# Tuning a helical minibinder against the NanR repressor

The target is the GntR-type helix-turn-helix domain of NanR, a transcriptional repressor from Enterobacter sp. The starting design is a 93-residue minibinder that lays two helices against it.

Target sequence: KKLSDMVEEELEQMIRRQEFAQGEQLPSERELMEFFNVGRPSVREALAALKRKGLVQINNGERARVSMP

Starting design: GVEEEIRRIIRRMERRIRRRLRSARRYLRREYRRALREIEEALGGSEAGEEARAEARRKRLRATRAWGRRIVRFQIRRALYEIEEALEEAAAQ

Co-folded model of the target and the binder:
Amino acid sequence: KKLSDMVEEELEQMIRRQEFAQGEQLPSERELMEFFNVGRPSVREALAALKRKGLVQINNGERARVSMP
Amino acid sequence: GVEEEIRRIIRRMERRIRRRLRSARRYLRREYRRALREIEEALGGSEAGEEARAEARRKRLRATRAWGRRIVRFQIRRALYEIEEALEEAAAQ
């Protein structure tokens, strides 16, 4: 199982359990790297997957934000 | 032999888990301290604001504890996959 898949699953669970409110920003990429002790590629890939699922919105240069339904 | 190889794998993973949890603990402590400073700056140092500051600190502590639980869960899951991978690799030799 890829490390990025594990990061994605953990963040998705947090979003679905409403540990981040709708519209709330997630920690930055650097914070997520330190939080999970993983490299930037794993974090970026996880966030990209969450964006494809519609769970987060990502604008260039900004932290990811939990999507509104 | 095989038993010695398994013991080596387990010891390696144990060291990795300890290192990762120490790193996570340092991160959480640093961020918690930063958040406490931000609360003092945003809500002032007056006695009038002490109840608001206390509430903000309690909320931050709860959030820090929740993140701590998530870090531990994540690192345990990660270690289990790494152990499975290492054992499969050893069995292929």

Nothing here is measured in a lab: the structures are predictions, and each outcome reflects how a model rates the interface.

The binder's second helix makes most of the contact. Its W67, I71 and F74 cover a hydrophobic surface that includes target M6, M14, F35 and F36. Its R70 and R77 pair with target glutamates, while its Q75 and R78 hydrogen-bond to the target backbone. From the first helix, R20, Y27 and R30 meet the target stretch from E31 to N37.

## W67F and R78A

What happens when two second-helix side chains shrink? The design ranks lower than the start, which remains the current lead. Binder F67 keeps the tryptophan's partners, but A78 only grazes target M6, giving up the arginine's contact with L3 and its hydrogen bonds to the F36 and N37 backbone. That makes R78A the likelier cause, although neither mutation is tested alone.

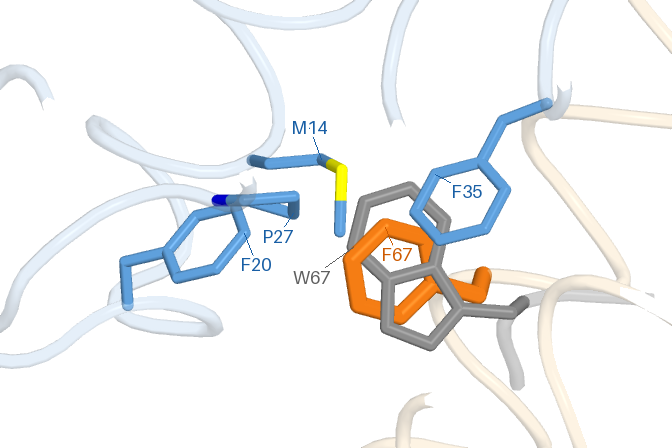
Binder W67F beside target M14, F20, P27 and F35, with the old side chain gray, the new one orange and target residues blue. In every panel, a dashed line is a polar contact in that particular model; the description keeps to bonds found in a majority of the models.

## R16N and W67M

How does methionine fare at 67, paired with asparagine at 16? The modelled interface improves greatly, and this design becomes the current lead. Binder N16 touches and hydrogen-bonds to target N37, where the arginine had no steady partner. Binder M67 keeps target M14 and F35 but lets go of F20 and P27.

Meanwhile, binder R20 and S23 settle against target F35. A flexible methionine and a short polar asparagine may let the helices seat better, but the credit belongs to the pair.

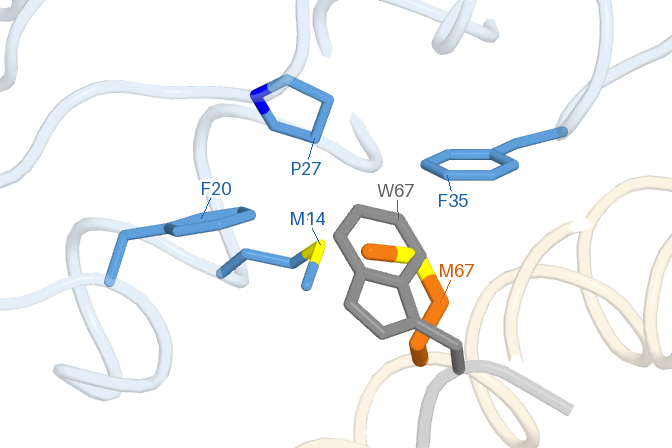
Binder W67M with target M14, F20, P27 and F35.

## Q75N

Does it matter if the amide at 75 is one carbon shorter? The design ranks far lower than the current lead. Binder Q75 hydrogen-bonds to the backbone of target F36, whereas N75 finds no stable contact, and binder N16 and R20 stop packing against target N37. Asparagine plausibly falls short of the backbone, leaving a polar group unsatisfied.

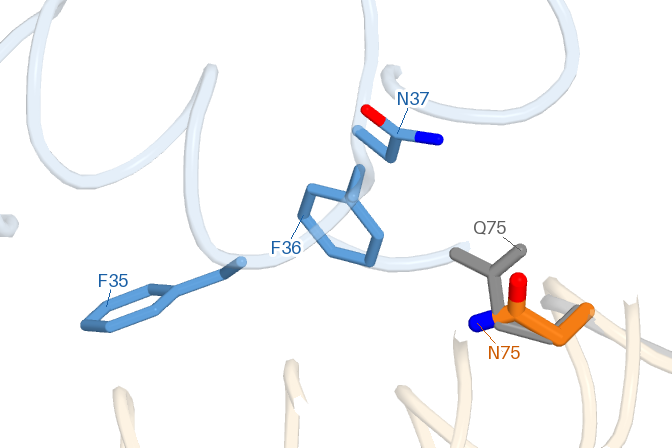
Binder Q75N near target F35, F36 and N37.

## K59R and F74R

What about arginines at 59 and 74? The modelled interface deteriorates sharply, and the binder can no longer be placed reliably. In the current lead, K59 pairs with target E24, and F74 nestles among target M6, V7, E10, F36 and V38. Putting a charge into that largely hydrophobic patch is the probable problem, though there are no trustworthy new contacts to inspect.

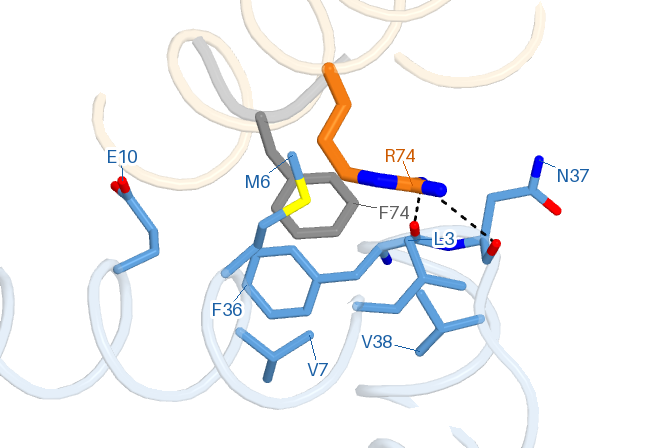
Binder F74R with target L3, M6, V7, E10, F36, N37 and V38.

## R30Y

Can tyrosine stand in for arginine at 30? This design ranks lower. Binder R30 forms a salt bridge with target E31, while Y30 makes no lasting contact. The binder's own E31 also ends up near that target glutamate, so the mutation appears to trade attraction for repulsion.

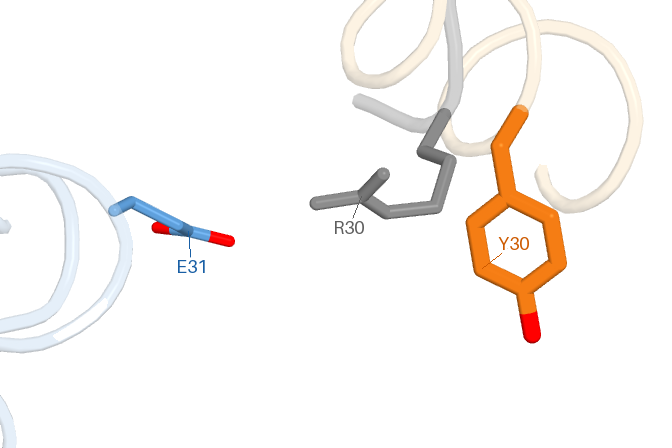
Binder R30Y and target E31.

## A66R and Q75L

What follows from arginine at 66 and leucine at 75? The ranking hardly moves, and neither mutation is kept. Binder R66 rests on target E19, as the alanine did. Binder L75 loses the backbone hydrogen bond and only brushes target F36, while binder R26 gains a salt bridge to target E34.

The lost hydrogen bond therefore may not fully explain Q75N. Leucine may suit these hydrophobic surroundings better than an unpaired amide, or gains elsewhere may mask a cost.

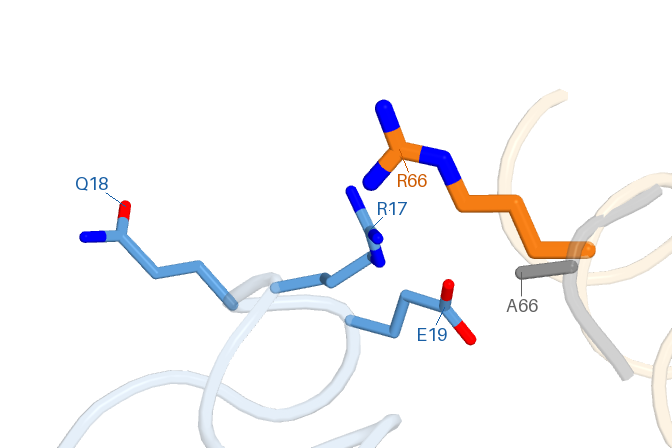
Binder A66R beside target R17, Q18 and E19.

## Y27W and K59R

How do a larger ring at 27 and arginine at 59 compare with the current lead? They rank about level with it, so it stays. Like the tyrosine, binder W27 lies against target P27, E31 and F35, but its hydrogen bond goes to target E31 instead of R63. Binder R59 preserves the salt bridge to target E24. Elsewhere, binder R26 gains a salt bridge and R30 loses one, consistent with an even trade.

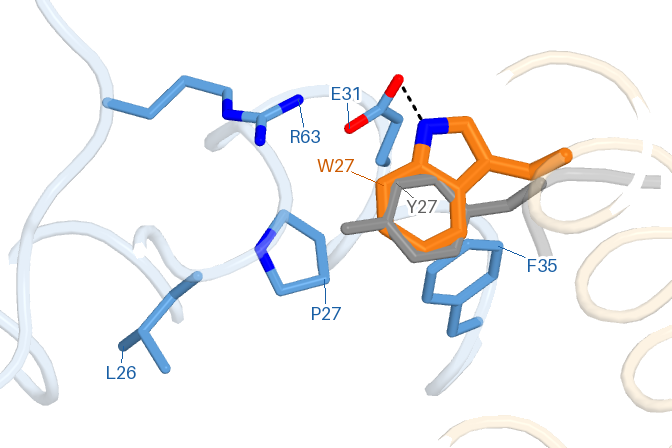
Binder Y27W among target L26, P27, E31, F35 and R63.

## Y27K and Q75L

And if lysine takes position 27, alongside leucine at 75? The design ranks far lower, with no dependable placement on the target. The mutations remove the ring covering target P27 and F35 and the amide that bonds to the F36 backbone. Since Q75L is tolerated alongside A66R, suspicion falls on losing the aromatic ring, though the combination could be responsible.

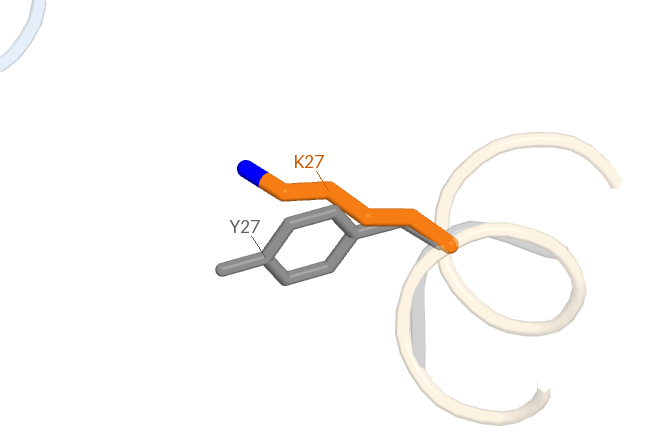
Binder Y27K, with the old binder laid onto the new pose and no target residue close enough to draw.

## R20S

What does a small serine do in place of arginine at 20? The modelled interface improves, making this the current lead. Binder S20 keeps the arginine's hydrogen bond to the backbone of target E34 and its contact with F35, and adds a bond to the F35 backbone.

A short side chain may fit more snugly at the end of this target helix. The gain comes despite some second-helix losses, including the contact between binder M67 and target M14.

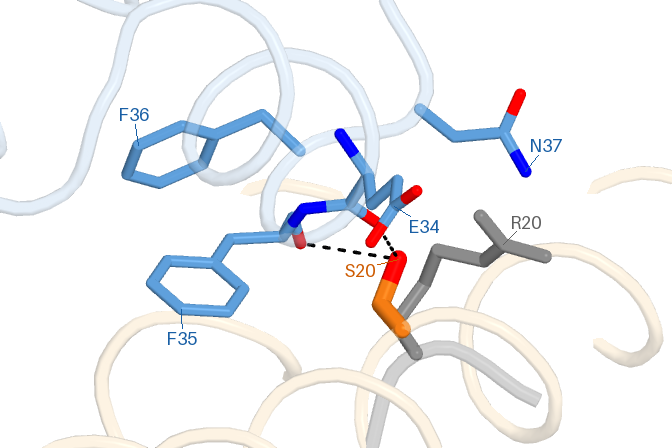
Binder R20S beside target E34, F35, F36 and N37.

## S20G and Y27W

What if position 20 becomes glycine while 27 becomes tryptophan? The design ranks slightly higher, and both mutations join the current lead. Binder G20 loses the serine's hydrogen bonds and just skims target E34 and F35. Binder W27 keeps the tyrosine's packing and adds a hydrogen bond to target E31.

Elsewhere, binder S23 bonds to target E34 and binder M67 reaches target M14 and F20, while binder N16 loses its hydrogen bond. A subtle reseating may explain the small gain, which cannot be assigned to either mutation.

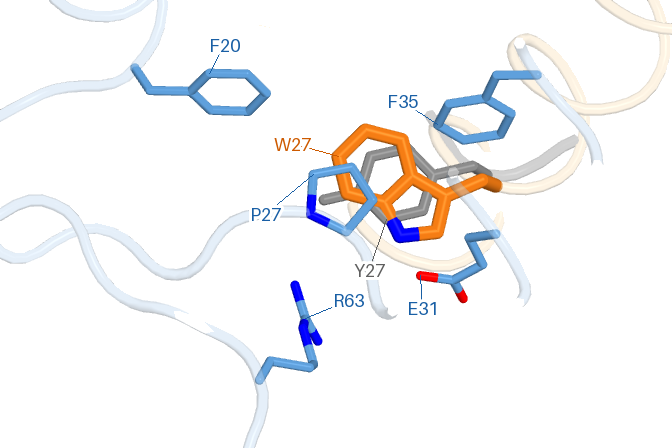
Binder Y27W with target F20, P27, E31, F35 and R63.

## S23H

How does histidine sit at 23? The modelled interface rates about the same, and serine stays. Binder H23 still touches target E34 and F35 but lacks the serine's hydrogen bond to E34. Binder N16 regains its bond to target N37, which may offset that loss.

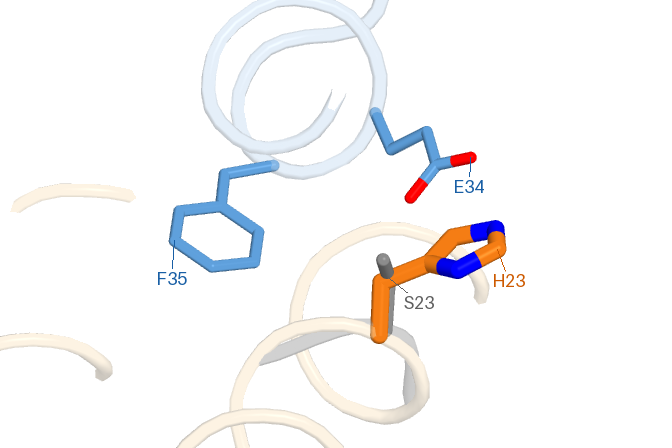
Binder S23H against target E34 and F35.

## K59R

What does arginine at 59 do on its own? The rank is essentially unchanged, so the current lead keeps its lysine. Both side chains form a salt bridge with target E24, suggesting that either positive group serves this loop residue.

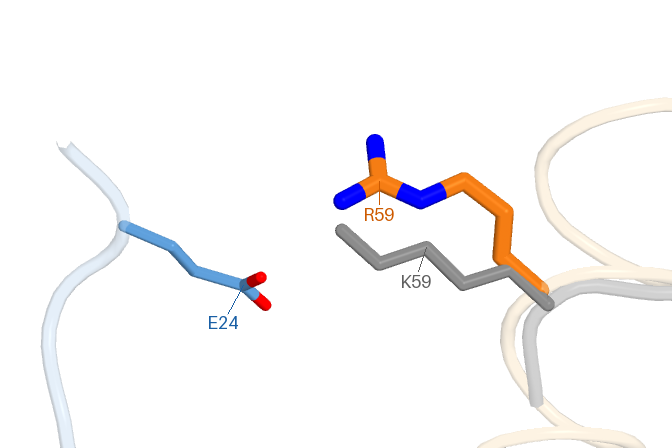
Binder K59R and target E24.

## G20W and R78F

What comes of aromatic rings at 20 and 78? The modelled interface deteriorates severely, leaving no credible docked arrangement. Tryptophan may crowd target E34 and F35, which lie right beside the glycine. Phenylalanine also cannot replace the hydrogen bond from binder R78 to the backbone of target N37. Either mutation, or both, could be at fault.

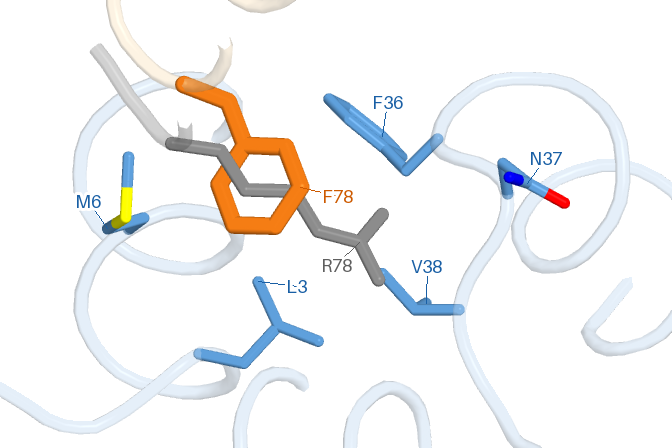
Binder R78F with target L3, M6, F36, N37 and V38.

## I10V and A91E

Do mutations near the binder's two ends shift anything? The design ranks about the same, and neither is carried forward. These positions have no steady contact with the target before or after, which fits the neutral result.

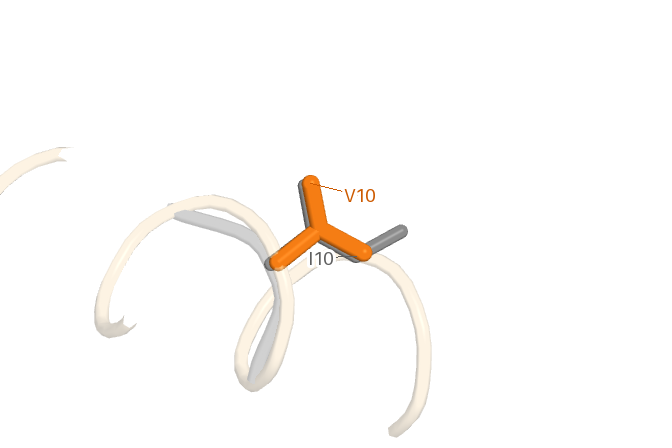
Binder I10V, with no target residue near enough to draw.

## What NanR wants from a binder

The best design overall carries R16N, R20G, Y27W and W67M. It ranks far higher than the start, and its interface is predicted with confidence.

Final design: GVEEEIRRIIRRMERNIRRGLRSARRWLRREYRRALREIEEALGGSEAGEEARAEARRKRLRATRAMGRRIVRFQIRRALYEIEEALEEAAAQ

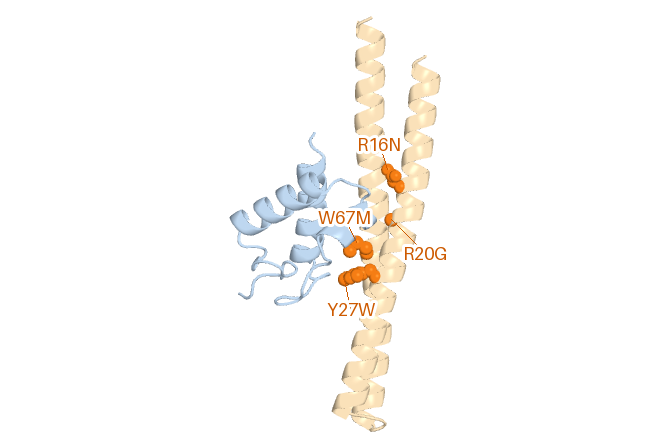
The final complex, with the target pale blue, the binder pale orange and side chains that differ from the start as orange spheres.

The predictions favor a hydrophobic center: an aromatic ring at binder position 27 over target P27 and F35, methionine at 67 against target M14 and F35, and phenylalanine at 74 by target M6, V7 and F36. They also favor serine or glycine at binder position 20, and N16 beside target N37, although N16 and M67 are supported only as a pair.

Around that center, the higher-ranking models match target glutamates with positive charges: binder R30 with target E31, lysine or arginine at 59 with target E24, and binder R70, R73 and R77 around target E10. Binder Q75 and R78 reach the target backbone at F36 and N37.

The clearest things to avoid are asparagine at binder position 75 and tyrosine at 30, each tested alone. With less certainty, paired mutations argue against a positive charge at 27 or 74, a bulky ring at 20, and replacing R78.